User: What surface of the target, a BrnT family toxin, does this nanobody cover?
Target sequence: MKFEWDRAKSQRNQEKHGISFEDACRIFEGPVLTKRDDRFDYGEARFTSIGSIENLLIIVVVHTDRNGRTRLISARRANRRERALFNDAIKRKT
Starting nanobody: QVQLVETGGGLVQPGGSLRLSCTASGFDISYYSMTWYRQAPGKQRELVAVINRDGDFTNYTDSVRGRFTISRDNTKNMVYLQMNSLKPEDTAVYYCNVFMDDSWGQGTQVTVSS

A model of the two together, with the target as the first chain:
């Protein structure tokens, strides 16, 4: 999987949420669960994916597909409900 | 109209098998991770199985692991749950849903009884 992003957006995301897009794209190295983001008409399909980095930090990444690449738009820590759904779906055996 | 319709439920003896189908219309499931949930009388709805967009990741609740298999056919806009070695404890209404969605269809009844 190949990634792209706006470097200024990654820096703002790091400042706001403590997560760079360099780190956020790592969720795609493991299991992710995805839904289409239909909150607005973005003129293109946008997706919300939830995954974890090193089985520790559960994050939510908004992204789109452009020209065979995954473009990262935003990343934040999952809230309590999102963590519960992810853990039910992914981390059941501990 | 956006709709998920569950079919394939029925009455089966313990040890039997059923295959549930979920047909989506009005939207393209290839954009979504999909789930099966079940609800027995007097109990809360519980996750049974999950499958990611491409079908290369699946997971199951512990009580069905090794007996149930979730699968999908994005070209037919369908999700399946193959249920083997069925037990009376599997008796429930089974629901298909998009991951993280709060709206539910009618479901399909599975009854495992002698």
């Amino acid at each position: 999987m190949k990634f792209e992003w706006d470097r200024a957006k990654s820096q703002r995301n790091q400042e706001k949420h403590g997560i760079s897009f360099e780190d956020a794209c790592r969720i795609f190295e493991g299991p992710v669960l995805t839904k289409r983001d239909d909150r607005f008409d973005y003129g293109e399909a946008r997706f919300t994916s939830i995954g974890s980095i090193e089985n520790l930090l559960i994050i939510v990444v908004v992204h789109t597909d452009r020209n065979g690449r995954t473009r990262l738009i935003s990343a934040r820590r999952a809230n309590r409900r999102e963590r519960a759904l992810f853990n039910d779906a992914i981390k059941r055996k501990t | 109209q956006v709709q998920l319709v569950e079919t394939g439920g029925g009455l089966v003896q313990p040890g039997g098998s059923l295959r549930l189908s979920c047909t989506a219309s009005g939207f393209d499931i290839s954009y979504y991770s999909m789930t099966w949930y079940r609800q027995a009388p007097g109990k809360q709805r519980e996750l049974v199985a999950v499958i990611n967009r491409d079908g290369d990741f699946t997971n199951y609740t512990d009580s069905v692991r090794g007996r149930f298999t979730i699968s999908r056919d994005n070209t037919k806009n369908m999700v399946y749950l193959q249920m083997n070695s069925l037990k009376p404890e599997d008796t429930a209404v089974y629901y298909c849903n998009v991951f993280m969605d709060d709206s539910w269809g009618q479901g399909t009844q599975v009854t495992v009884s002698s």

Reply: It covers the target's strand from Leu33 to Arg36, neighbouring Phe47 and Ile50, and a helix bearing Leu85, Ala89 and Ile90. Numbering is sequential along each chain, with no antibody scheme. All structures and binding effects here come from computation, not measurement.

User: The first step is Y32N+N52S+M100G. Binder Tyr32 lies against target Lys35 and Arg36 and hydrogen-bonds to Asp38, Asn52 grazes Val32 and Leu33, and Met100 rests on Glu82 and Leu85. What happens?

Reply: The combination is predicted to be helpful and becomes the parent sequence. Asn32 hydrogen-bonds to the target's Arg36 backbone, Ser52 remains peripheral, and the Gly100 backbone bonds to Arg81. Binder Val98 gains contact with Lys35, while Asp102 loses its salt bridge to Arg81. This step cannot apportion the credit.

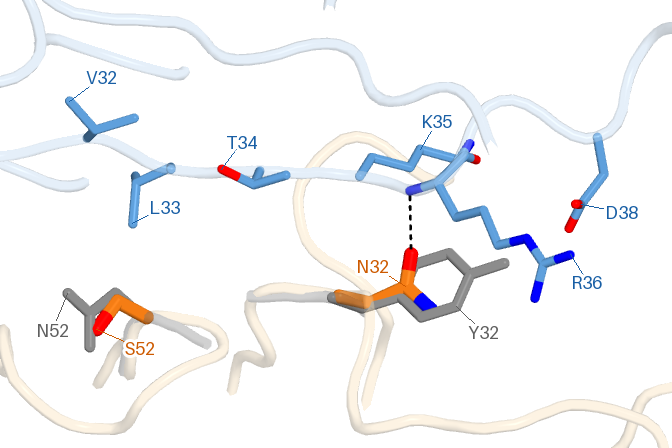
Y32N and N52S beside target Val32 through Arg36 and Asp38, with old side chains gray, new ones orange and target residues blue. The close-ups each come from a single predicted structure, whose polar contacts are dashed; the discussion ignores those that don't recur across predictions.

User: What about F99M? This CDR3 phenylalanine nestles against target Leu33, Ile50 and Leu85.

Reply: The predicted effect is strongly negative. Methionine keeps Leu33 and Leu85 but misses Ile50, and the binder's Val50–Leu33 contact and Gly100–Arg81 bond disappear. A flexible chain probably fills this hydrophobic patch less well than a broad ring.

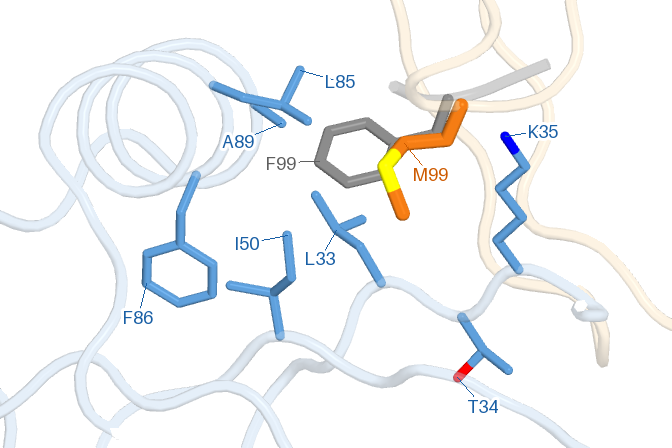
F99M with target Leu33, Ile50 and Leu85.

User: And D102Y, where the binder's aspartate only brushes target Arg81?

Reply: It is predicted to be harmful. Tyrosine leans on Arg81, but binder Gly100 loses its hydrogen bond to that residue, apparently a poor exchange.

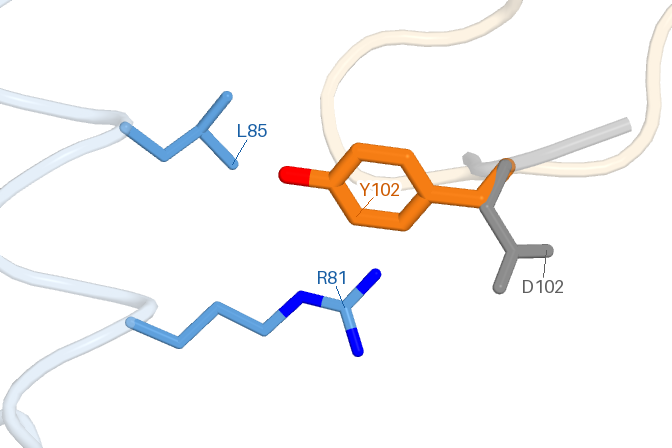
D102Y near target Arg81 and Leu85.

User: How does T58I fare? Binder Thr58, in CDR2, has no consistent contact with the target.

Reply: Its predicted effect is positive, so it joins the parent sequence. Isoleucine makes no consistent contact either, leaving the gain unexplained by the interface.

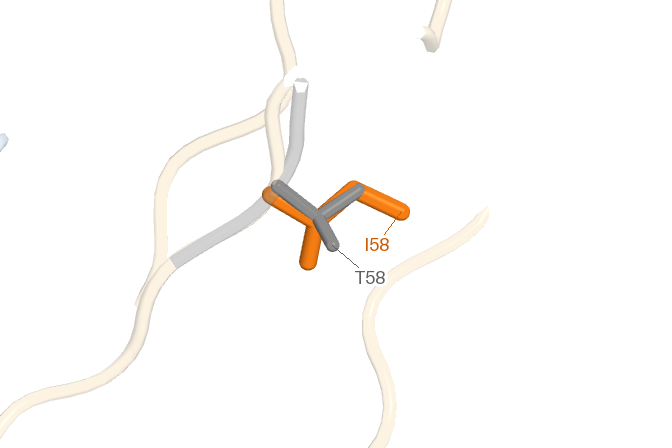
T58I, with no target residue close enough to draw.

User: What does N32Y do? It restores tyrosine where the binder's asparagine bonds to the target's Arg36 backbone.

Reply: The reversal is predicted to be harmful. Tyrosine regains its old contacts with Lys35, Arg36 and Asp38, and binder Tyr31 and Arg53 add others. However, binder Val98 leaves target Lys35, and Asp101 loses a salt bridge to it. The smaller asparagine may let CDR3 reach that lysine.

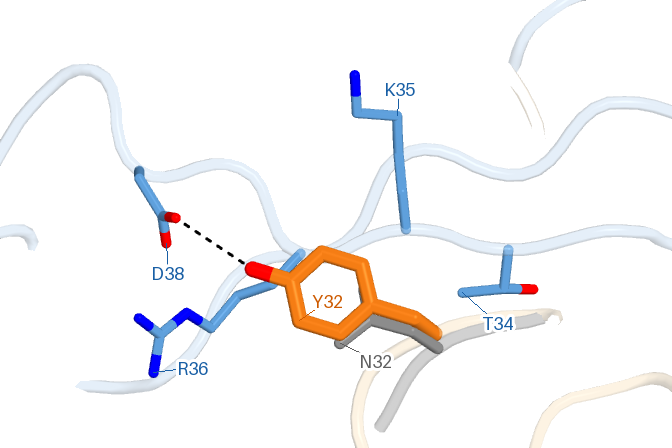
N32Y beside target Lys35, Arg36 and Asp38.

User: In CDR2, Arg53 rests on target Thr34 and forms a salt bridge with Asp65. What comes of R53D?

Reply: The predicted effect is negative. Aspartate hardly reaches Thr34, and the salt bridge is gone. A short acidic side chain probably suits the neighbourhood of target Asp65 poorly.

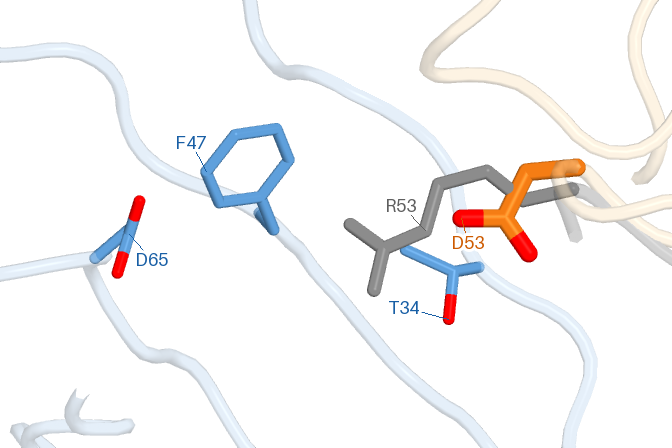
R53D with target Thr34, Phe47 and Asp65.

User: And N59I? The binder's asparagine hydrogen-bonds to the backbone of target Ala89 and Ile90.

Reply: This is predicted to be very harmful, and no reliable binding arrangement emerges. Isoleucine's side chain cannot form hydrogen bonds, so an anchor at the end of the target helix is probably lost.

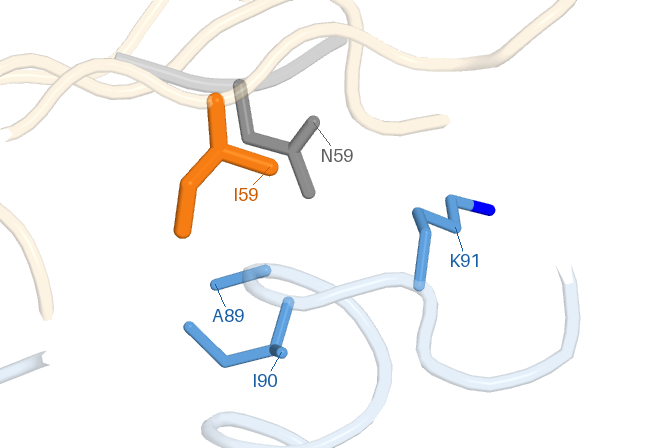
N59I near target Ala89, Ile90 and Lys91.

User: What about S33V? This CDR1 serine touches target Leu33 and bonds to the Thr34 backbone through both its own backbone and its hydroxyl.

Reply: The predicted effect is strongly negative. The nanobody docks differently, with valine against target Glu44. Losing the hydroxyl and adding branched bulk plausibly disrupts the close pairing with the strand.

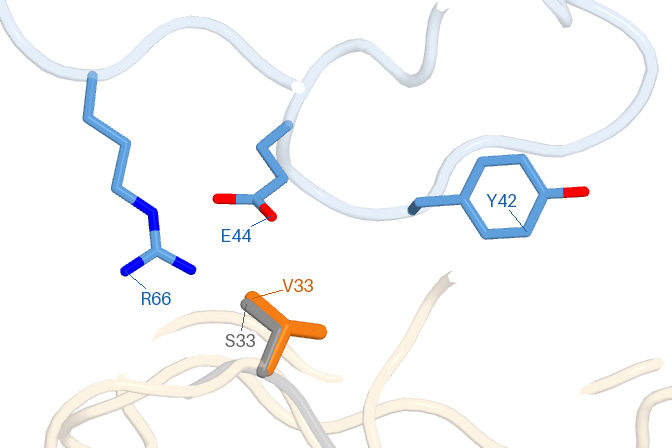
S33V with target Tyr42, Glu44 and Arg66, the parent binder laid onto the variant's pose.

User: Binder Phe57 lies against target Pro31, Leu33 and Ile90. How does F57Y compare?

Reply: It is predicted to be harmful. Tyrosine gains a hydrogen bond to the Ile90 backbone but loses Leu33, and binder Arg65 comes close to the like-charged target Arg92. The lost packing and possible repulsion may outweigh the new bond.

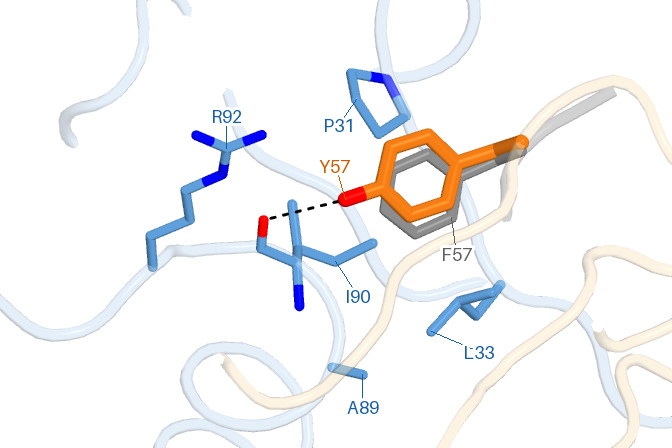
F57Y among target Pro31, Leu33, Ile90 and Arg92.

User: And S52D, where the binder's serine just skims target Val32 and Leu33?

Reply: Here the predicted effect is negative. Aspartate skims the same pair, so the contacts offer no clear explanation, though a charge beside hydrophobic residues could be costly.

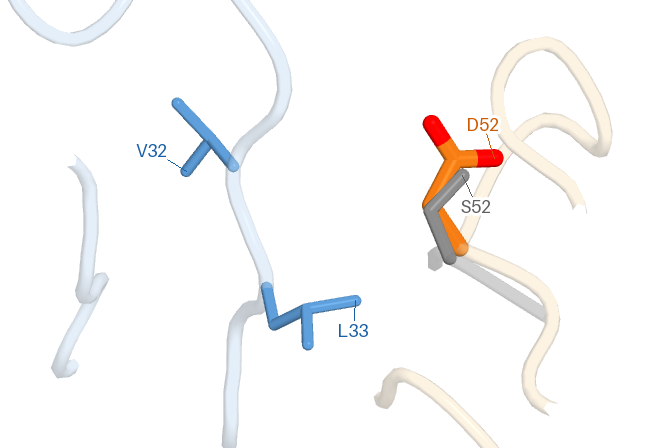
S52D beside target Val32 and Leu33.

User: In CDR1, Tyr31 sits against target Arg36 and Phe47. What does Y31K do?

Reply: It is predicted to be harmless, with no real gain, so the parent sequence stays. Lysine touches both residues, suggesting that this position does not need a ring.

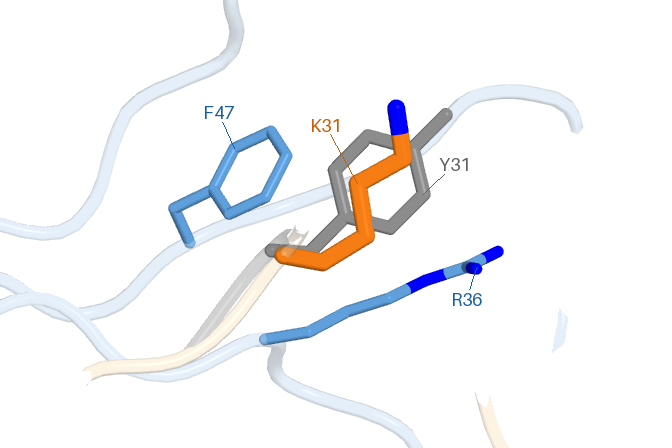
Y31K with target Arg36 and Phe47.

User: What about Y31L+F57H+F99L? Binder Tyr31 touches Arg36 and Phe47, Phe57 covers Pro31, Leu33 and Ile90, and Phe99 meets Leu33, Ile50 and Leu85.

Reply: Together they are predicted to be very harmful. The nanobody relocates: Leu31 grazes target Asp6 and Arg71, His57 bonds to Asp41, and Leu99 meets Tyr42, Glu44 and Arg46. Removing both phenylalanines may undo the hydrophobic grip, but no single edit can be blamed.

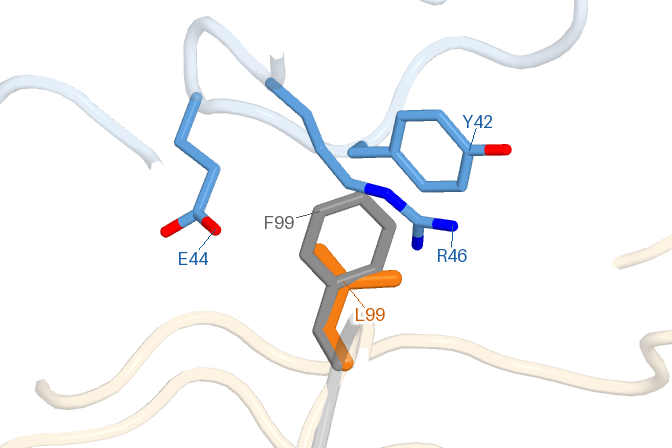
F99L with target Tyr42, Glu44 and Arg46, the parent binder laid onto the variant's pose.

User: And V98A+F99H+D102S in CDR3? Val98 touches target Lys35, Phe99 occupies the Leu33, Ile50 and Leu85 patch, and Asp102 brushes Arg81.

Reply: The predicted effect is strongly negative, with no dependable placement on the target. A polar histidine on that hydrophobic patch is a plausible cause, although the other edits may contribute.

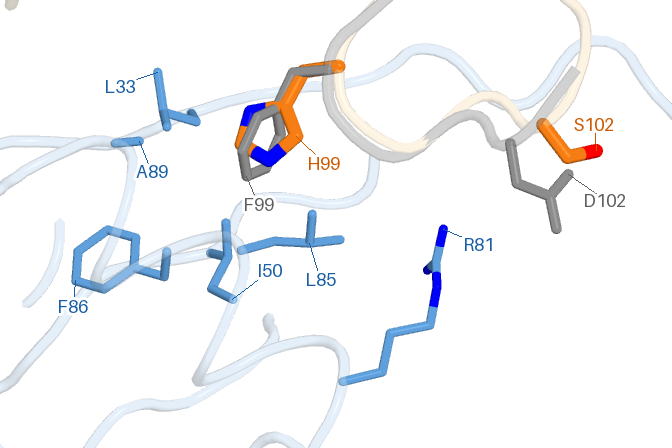
F99H and D102S near target Leu33, Ile50, Arg81 and Leu85, the variant laid onto the parent's pose.

User: How does N59L fare, replacing the binder asparagine that bonds to the Ala89 and Ile90 backbone?

Reply: Leucine is predicted to be very harmful and yields no trustworthy complex. Since isoleucine behaves alike despite its different branching, the missing amide is the likelier cause.

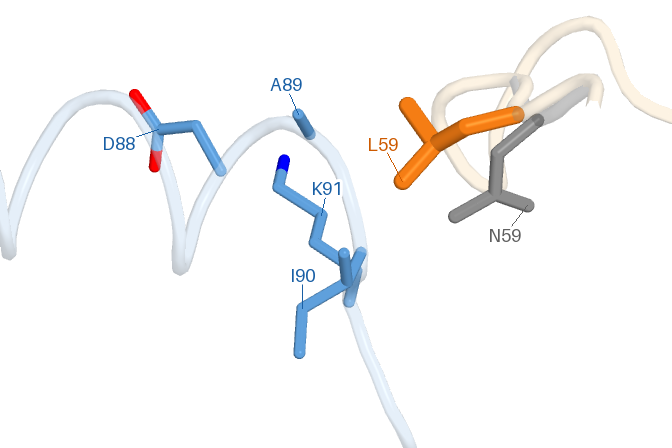
N59L near target Ala89 and Ile90, the variant laid onto the parent's pose.

User: What of Y31Q+S52M+N59L? Binder Tyr31 contacts Arg36 and Phe47, Ser52 skims Val32 and Leu33, and Asn59 holds the Ala89 and Ile90 backbone.

Reply: The predicted effect is strongly negative, again without a credible docking. N59L does this alone, so little can be learned about the other edits.

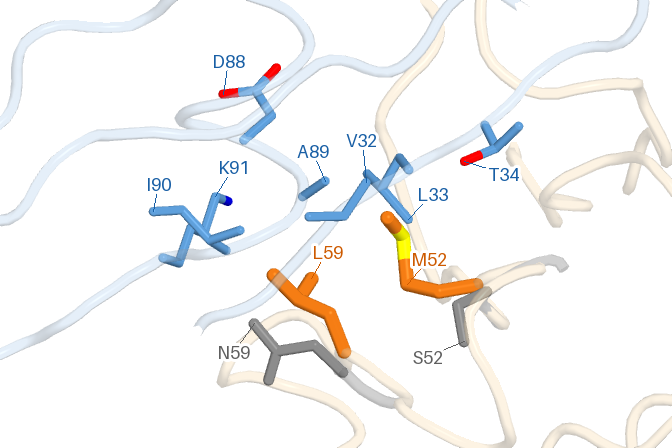
N59L and S52M near target Val32, Leu33, Ala89 and Ile90, the variant laid onto the parent's pose.

User: And Y31D, replacing the binder ring that rests on target Arg36 and Phe47?

Reply: It is predicted to be helpful and enters the parent sequence. Aspartate keeps both contacts and adds a salt bridge to Arg36. That pairing probably supplies the gain, though lysine's neutral result suggests charge is not the whole story.

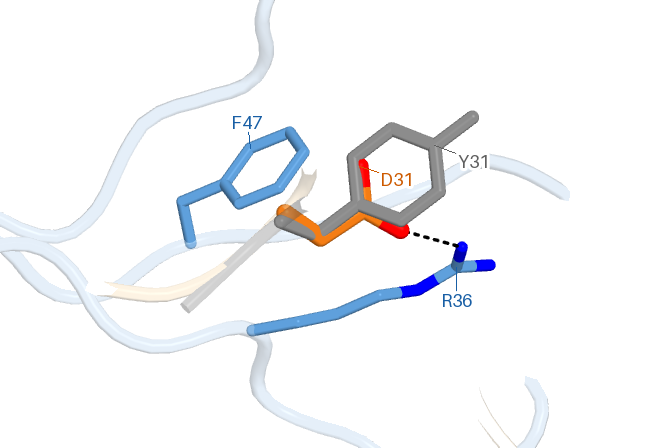
Y31D with target Arg36 and Phe47.

User: Which design comes out best overall?

Reply: The one carrying Y31D+Y32N+N52S+T58I+M100G. It is predicted to bind far better than the starting nanobody, with a confidently modelled interface.
Final sequence: QVQLVETGGGLVQPGGSLRLSCTASGFDISDNSMTWYRQAPGKQRELVAVISRDGDFINYTDSVRGRFTISRDNTKNMVYLQMNSLKPEDTAVYYCNVFGDDSWGQGTQVTVSS

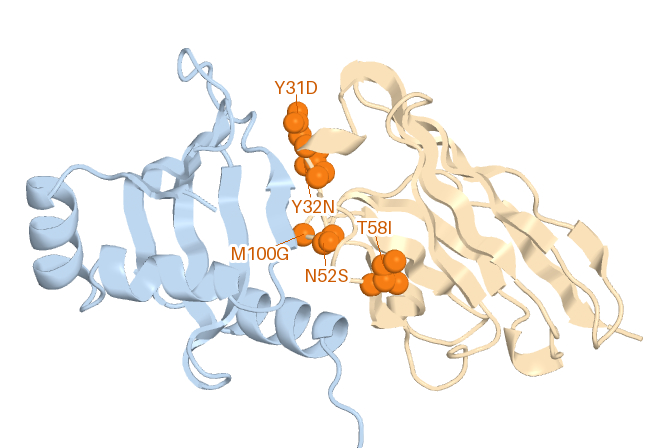
The whole final complex, with the target pale blue, the binder pale orange and side chains that differ from the start as orange spheres.

User: So what does this target want from a binder?

Reply: The predictions favor phenylalanines at binder positions 57 and 99, covering the hydrophobic surface around target Leu33. They also favor small polar groups that grip the target's backbone: Ser33 at Thr34, Asn32 at Arg36, and Asn59 at Ala89 and Ile90. Opposite charges complete the modelled interface, pairing binder Asp31 with Arg36, Arg53 with Asp65, Asp101 with Lys35 and Asp62 with Lys93, although the last two pairs are not tested directly. Ile58 is favored for reasons the contacts leave open.

The predictions argue most strongly against aliphatic replacements for Ser33 or Asn59 and against giving up Phe99. They also disfavor aspartate at binder positions 52 and 53, and tyrosine at 32, 57 and 102, where new contacts come at the expense of existing ones.